# Substitutions in a minibinder against a Leptospira globin

Our target was a globin from Leptospira: MNSLTKNQTQSLSESFEIINLDKVKFAELVFAFLKFNHPKYENIFNNVKIEDVRSFMGSVREVVTSSSHDFLFPKAIRNFGSECLKICGRPEDILHLEKAWSFGMEEWLGPWHTLEIEESWKEVFNITYLSFTETLQWS

We began with a two-helix minibinder of 63 residues: MSEREKKIEKLRREGLGEILEVVRAYSGELEEAEDDPELTEELLEELWKEVEEIEEDFEKKAQ

The two are predicted to dock like this:
């Protein structure tokens, strides 16, 4: 499993501090972009309970806090991937969530959305996607 | 990368640092207000006003 650089872990932590000011509202923004880009997700807001939003964002927090720990990070990535699958249904569709996340970050951070922040979250999604799709590729 | 793009990226990093200082300055009050949604919303409104000032300063410098 690939690891993140120190700059990437710092970018995750810094951007998450800002997200965490209102993580439920941020998640709603991401899900709105997901639905807009891919209408098959339309029922996300109708069927997703507040507990499910908090579980998803809790898995994000675990990725951020474990990002510099070689032993904890793979476990956090597996849990995050599981939460992504609850939303997307299929591992190949996790990239829909990645794009929605990127749009949400741009909207939430505005001019503060640095290239380092964007690239750090893309790598998290890439690591997560590869961990699932590599298994599927051989079937 | 152009001189303008380098200047803007530097300003973004500096502004992000200022924003994080604001966020951290409010963290104690937000933690104490976690069971009071009206106070939490008021604190967040104050926080976002400070962030807006940083954004306005960034826009002037980035022209």
């Amino acid at each position: 499993m690939n690891s993140l650089t120190k700059n990437q872990t710092q970018s995750l932590s810094e951007s998450f501090e800002i997200i965490n000011l209102d993580k439920v509202k941020f998640a709603e923004l991401v899900f709105a972009f997901l639905k807009f880009n891919h209408p098959k997700y339309e029922n996300i807001f109708n069927n997703v309970k507040i507990e499910d939003v908090r579980s998803f964002m809790g898995s994000v927090r675990e990725v951020v806090t474990s990002s510099s720990h070689d032993f904890l990070f793979p476990k956090a990535i597996r849990n995050f991937g599981s939460e992504c699958l609850k939303i997307c249904g299929r591992p190949e569709d996790i990239l829909h969530l990645e794009k929605a996340w990127s749009f949400g970050m741009e909207e939430w951070l505005g001019p503060w959305h640095t290239l380092e922040i964007e690239e750090s979250w893309k790598e998290v999604f890439n690591i997560t996607y590869l961990s699932f799709t590599e298994t599927l590729q051989w079937s | 990368m152009s001189e303008r793009e380098k200047k803007i990226e530097k300003l973004r990093r500096e502004g992000l640092g200022e924003i994080l200082e604001v966020v951290r300055a409010y963290s104690g009050e937000l933690e104490e207000a976690e069971d009071d949604p009206e106070l939490t919303e008021e604190l967040l409104e104050e926080l976002w006003k400070e962030v807006e000032e940083i954004e306005e300063d960034f826009e002037k410098k980035a022209q």

The site had two neighboring parts. On one side, the target's helical residues I18 and L21 offered a nonpolar surface beside acidic E14 and E17. The binder's L20 lay against E14, E17 and I18, while its V23, L44, L47 and W48 gathered around L21.

On the other side, a target loop presented P111 and W112 to the binder's R12, I19, I54, E55 and F58. Salt bridges joined binder R13 to target E116, and binder R24 to target E17.

Every structure and binding effect here came from computation, with nothing tested at the bench. Each variant was compared with its parent, the best design up to that point.

## E9I, L47Q and F58I

Let's start with E9I, L47Q and F58I, which together came out far behind in the prediction. In the parent, E9 sat near the like charge of target E116, L47 touched target L21, and F58 covered the target loop. The variant could not be placed reliably. Losing nonpolar packing may have outweighed any relief of repulsion, but the three effects could not be separated.

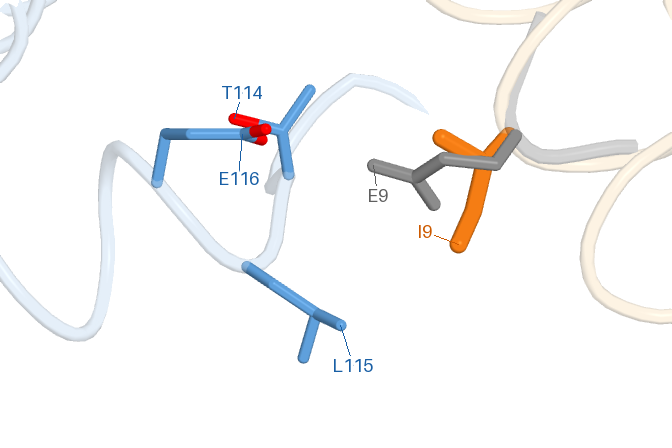
E9I is overlaid on the parent's pose near target T114, L115 and E116, with the old side chain gray, the new one orange and target residues blue. Here and below, any dashes link polar atoms that lie close in one sampled model; the discussion ignores those that don't recur across predictions.

## S27R

S27R alone ranked far worse. The serine, in the first helix, had no persistent contact with the target, and the arginine variant had no dependable binding geometry. Perhaps the long, charged side chain was hard to accommodate, though the contacts offered no explanation.

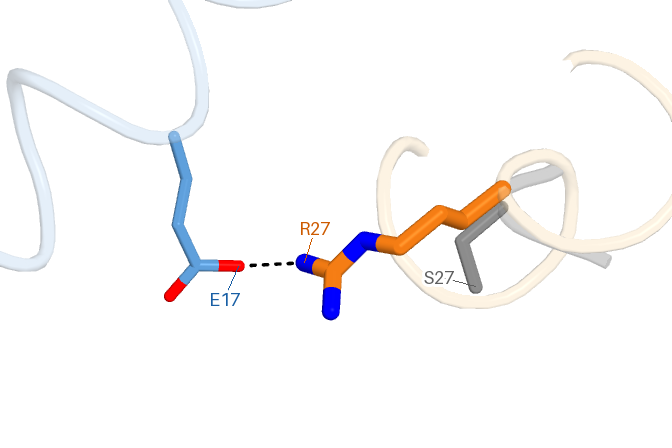
S27R is shown with target E17.

## E55T

E55T came out about level, so the parent stayed. Like the glutamate, threonine at this second-helix position rested on target P111 and W112, and it added a hydrogen bond to W112. Binder R12 also gained packing against target W112 and T114, and binder R13 a salt bridge to target E14. Notice that these extra contacts brought no clear predicted benefit.

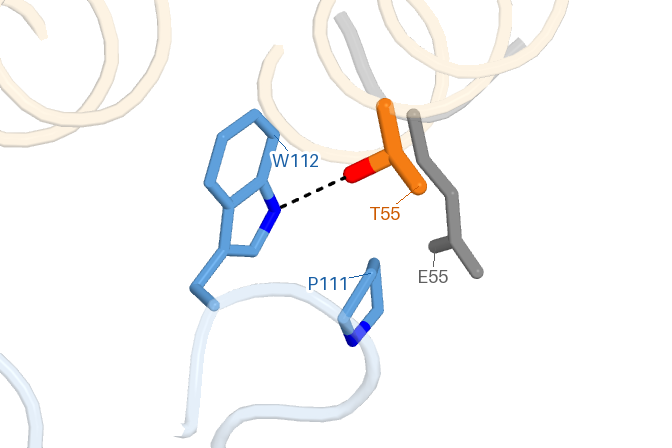
E55T appears beside target P111 and W112.

## R13Y, G15L and F58M

Combining R13Y, G15L and F58M was predicted to weaken binding greatly. Tyrosine removed the charge that had paired with target E116, leucine added bulk where glycine had grazed target W112, and methionine replaced the ring lying on the target loop. Any of these might explain why no convincing complex emerged.

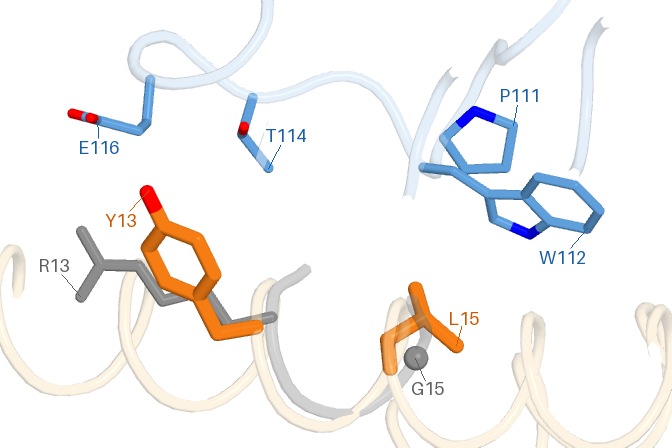
R13Y and G15L are drawn with target P111, W112, T114 and E116.

## E21K, L39E and E55I

The variant carrying E21K, L39E and E55I also ranked far worse, with its placement uncertain. Of the original residues, only E55 had steadily touched the target, at P111 and W112. Since threonine had been tolerated there, losing the glutamate seemed an insufficient explanation, and the cause remained open.

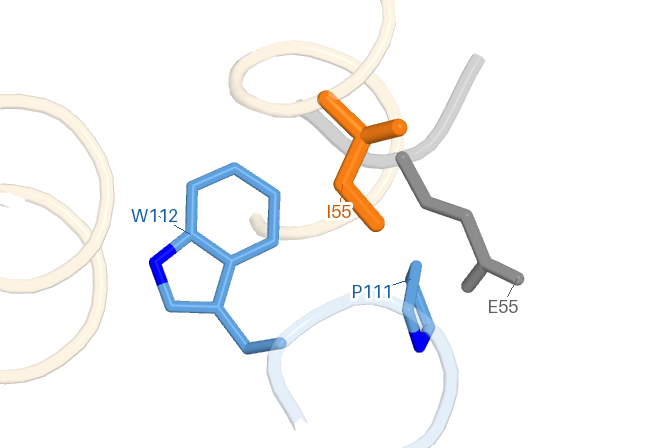
E55I is shown alongside target P111 and W112.

## L16V, L20K and L44G

With L16V, L20K and L44G, the design fell far behind in the prediction and had no reliable pose. Binder L16 had brushed both parts of the site, L20 had lain on target E14, E17 and I18, and L44 on target L21. Lysine might seem to suit those glutamates, but the combination probably gave up too much hydrophobic surface, and glycine may have loosened the second helix.

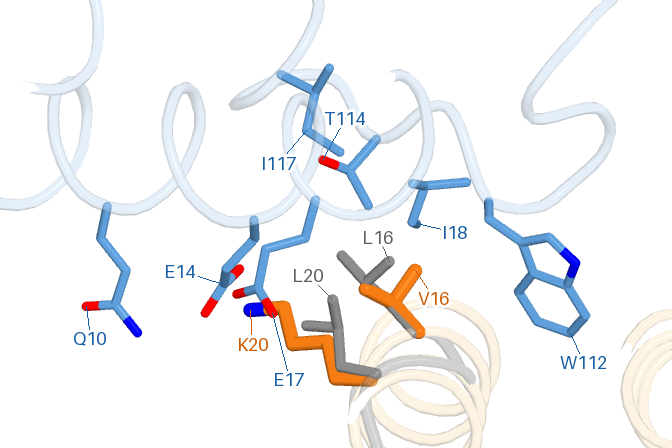
L16V and L20K are superimposed on the parent's pose among target residues including E14, E17, I18 and W112.

## E59Y

E59Y came out ahead in the prediction and gave us a new parent. The glutamate, near the end of the second helix, had made no lasting target contact, whereas tyrosine settled against target P111. Aromatic rings often stack well on proline, so that packing was a plausible source of the gain.

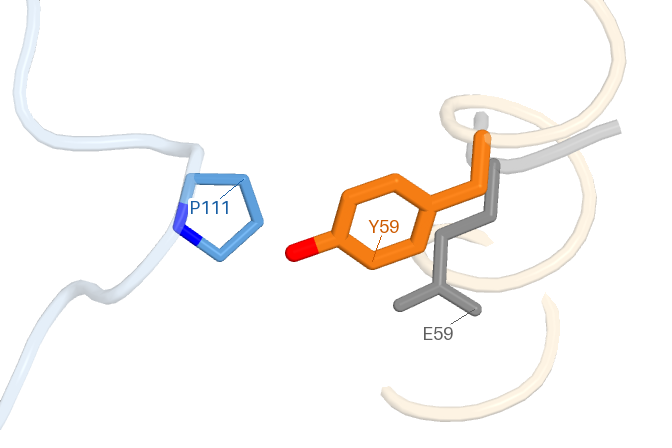
E59Y is shown with target P111.

## W48Y

W48Y left the ranking essentially unchanged and was not carried forward. Tryptophan had touched target L21, while tyrosine found no steady partner, and binder L44 lost its contact with L21 too. Those particular contacts apparently contributed little in this parent.

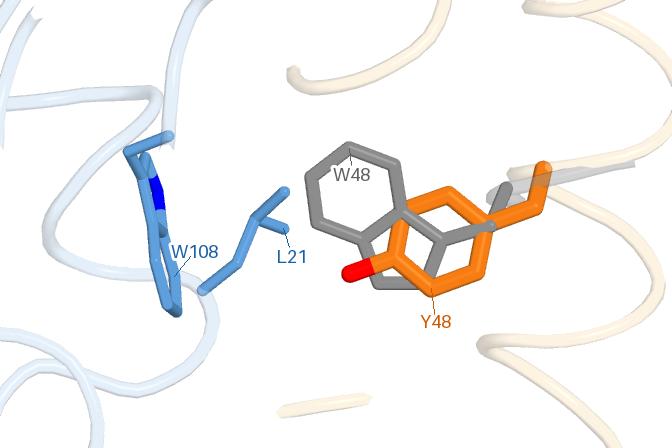
W48Y appears with target L21 and W108.

## L16Q, L30Q and F58I

Together, L16Q, L30Q and F58I ranked far worse. Binder L16 had lightly touched target residues including I18 and W112, L30 had skimmed target L21, and F58 had covered the loop. The new contacts could not be assigned with confidence. The polar glutamines may have disturbed packing, or the missing aromatic ring may have mattered.

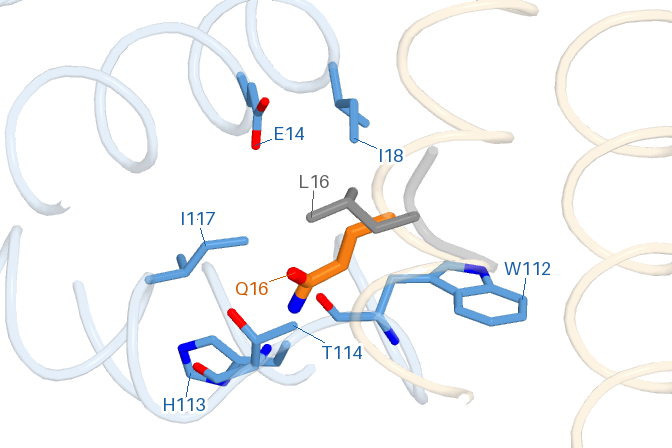
L16Q is laid onto the parent's pose near target E14, I18, W112, H113, T114 and I117.

## E9L

On its own, E9L was predicted to weaken binding sharply, leaving no trustworthy pose. In this parent, E9 in the first helix lay against target T114 and L115 and hydrogen-bonded to the L115 backbone. A leucine side chain cannot make such a bond, which suggested that polarity was useful here, even near the target's acidic E116.

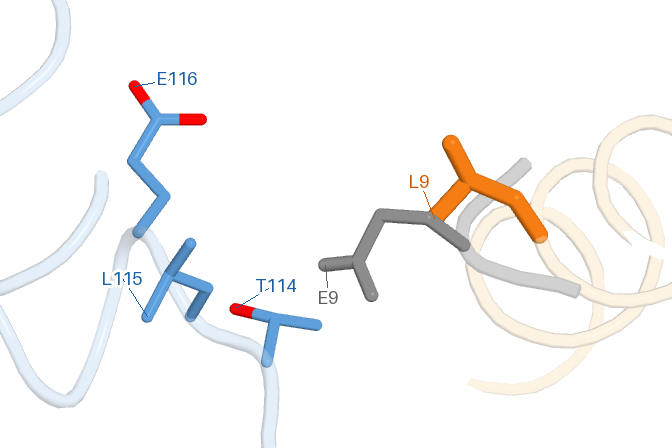
E9L is drawn beside target T114, L115 and E116.

## W48R, I54V and Y59K

The prediction put W48R, I54V and Y59K far behind the parent. The original residues had touched target L21, W112 and P111, respectively, and the variant had no well-defined placement. Putting charges opposite nonpolar partners, while shortening the side chain beside W112, may have undermined both parts of the interface.

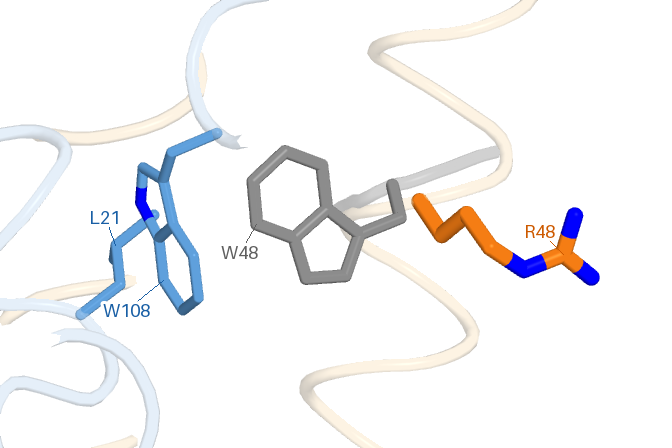
W48R is shown with target L21 and W108.

## M1W, R13V and V23I

M1W, R13V and V23I ranked worse as a group. At the binder's N terminus, tryptophan packed against target L115, which methionine had only grazed. I23 kept target L21 and reached target I18, but binder I19 lost its packing there. V13 retained arginine's faint contact with target T114, though not with E116. Competition for space at I18, or the lost positive charge, might have outweighed the additions.

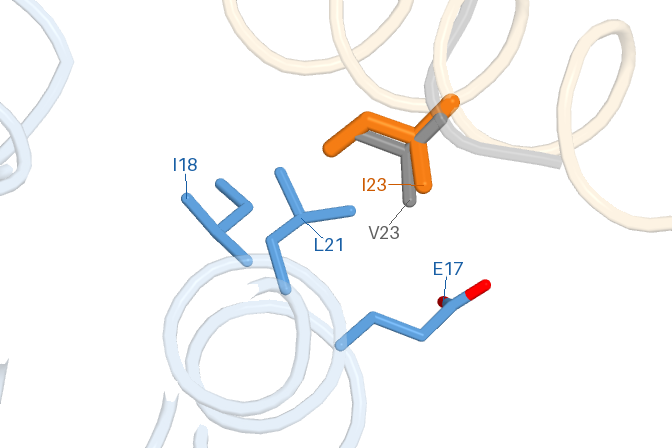
V23I appears among target E17, I18 and L21.

## E9K, L44H and F58W

Predicted binding was much weaker with E9K, L44H and F58W, and no reliable arrangement was found. The substitutions changed the binder's hydrogen-bond partner for target L115, made a neighbor of target L21 more polar, and enlarged the ring facing target P111 and W112. We could not single out one cause.

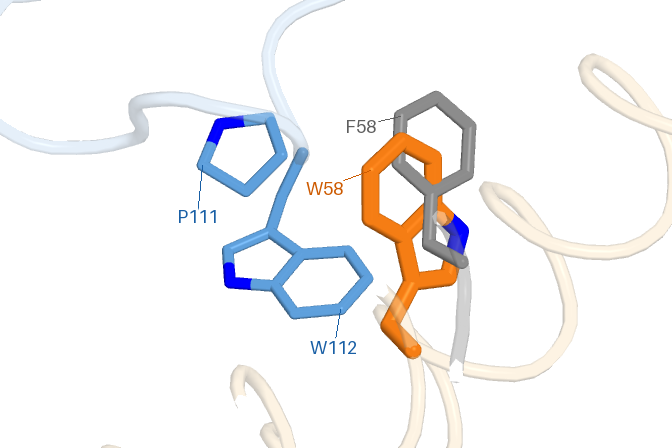
F58W is drawn with target P111 and W112.

## G15W, I19F and L44R

The combination of G15W, I19F and L44R ranked far worse and could not be positioned confidently. Binder G15 had just reached target W112, I19 had spanned target I18 and W112, and L44 had met target L21. Two large rings may have crowded W112, although the arginine could also have contributed.

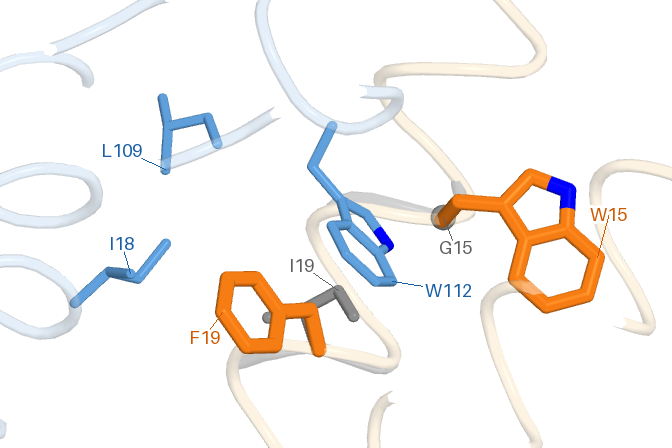
I19F and G15W are shown near target I18, L109 and W112.

## G15L, W48I and E55L

G15L, W48I and E55L came out far behind in the prediction, again without a dependable pose. In the parent, G15 grazed target W112, W48 met target L21, and E55 rested on target P111. Every variant that enlarged G15 had now fared badly, hinting at limited room, but each had carried other substitutions.

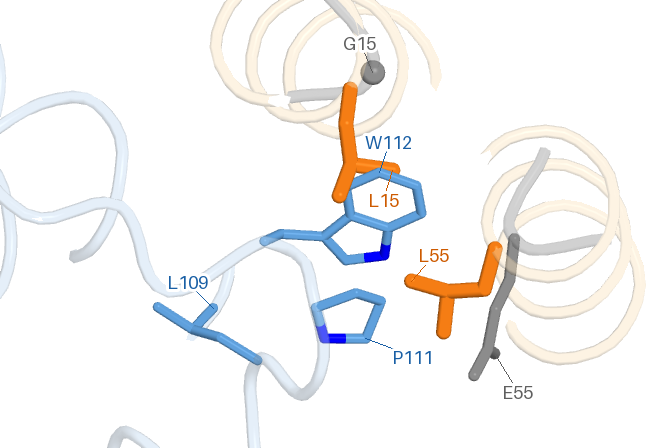
E55L and G15L are overlaid on the parent's pose with target L109, P111 and W112.

## I19V, E50K and E52Q

I19V, E50K and E52Q were predicted to strengthen binding greatly, and all three were kept. Valine preserved isoleucine's contacts with target I18 and W112, and binder L16 now packed against W112. Positions 50 and 52, in the second helix, had no steady target contact before or after. The smaller valine may have allowed a closer fit, while reduced negative charge may have suited this acidic site. No variant separated these possibilities.

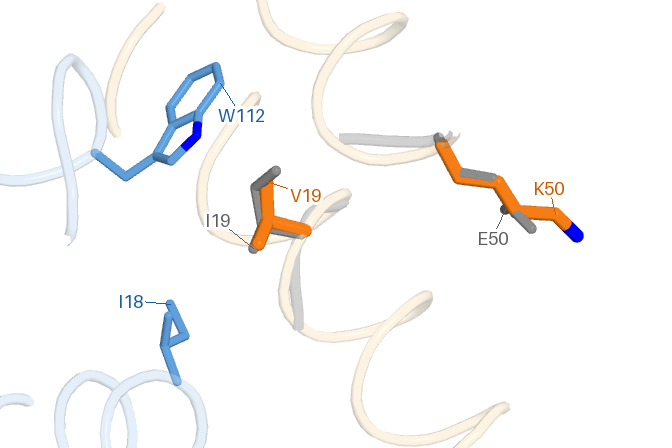
I19V and E50K are shown with target I18 and W112.

## The resulting design

The best design overall carried I19V, E50K, E52Q and E59Y. It ranked far better than the start and had a confidently predicted interface.

Here is its sequence: MSEREKKIEKLRREGLGEVLEVVRAYSGELEEAEDDPELTEELLEELWKKVQEIEEDFYKKAQ

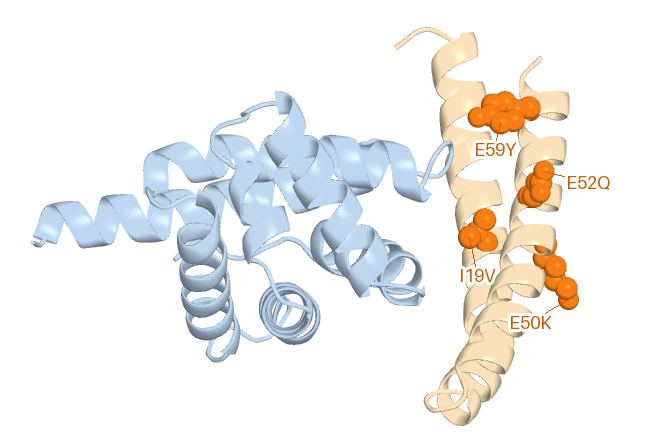
The whole final complex shows the target in pale blue and the binder in pale orange, with side chains that differ from the start as orange spheres.

So what did this target want? The predictions favored nonpolar cover for its P111 and W112, supplied by binder L16, V19, I54 and the aromatic F58 and Y59. Tyrosine at 59 was the only gain isolated by a single substitution. Nearby, position 55 accepted glutamate or threonine.

Over target I18 and L21, the favored design kept aliphatic side chains at binder positions 19, 20, 23, 44 and 47, with tryptophan at 48, where tyrosine had also been tolerated. Around this core, binder E9 and R12 hydrogen-bonded to the target backbone, while R13 and R24 paired with target E116 and E17.

The clearest things to avoid were leucine at binder position 9 and arginine at 27. More tentatively, because the evidence came from combinations, the predictions favored keeping G15 and F58, using a compact side chain at 19, removing negative charge at 50 and 52, and keeping new charges off the hydrophobic face.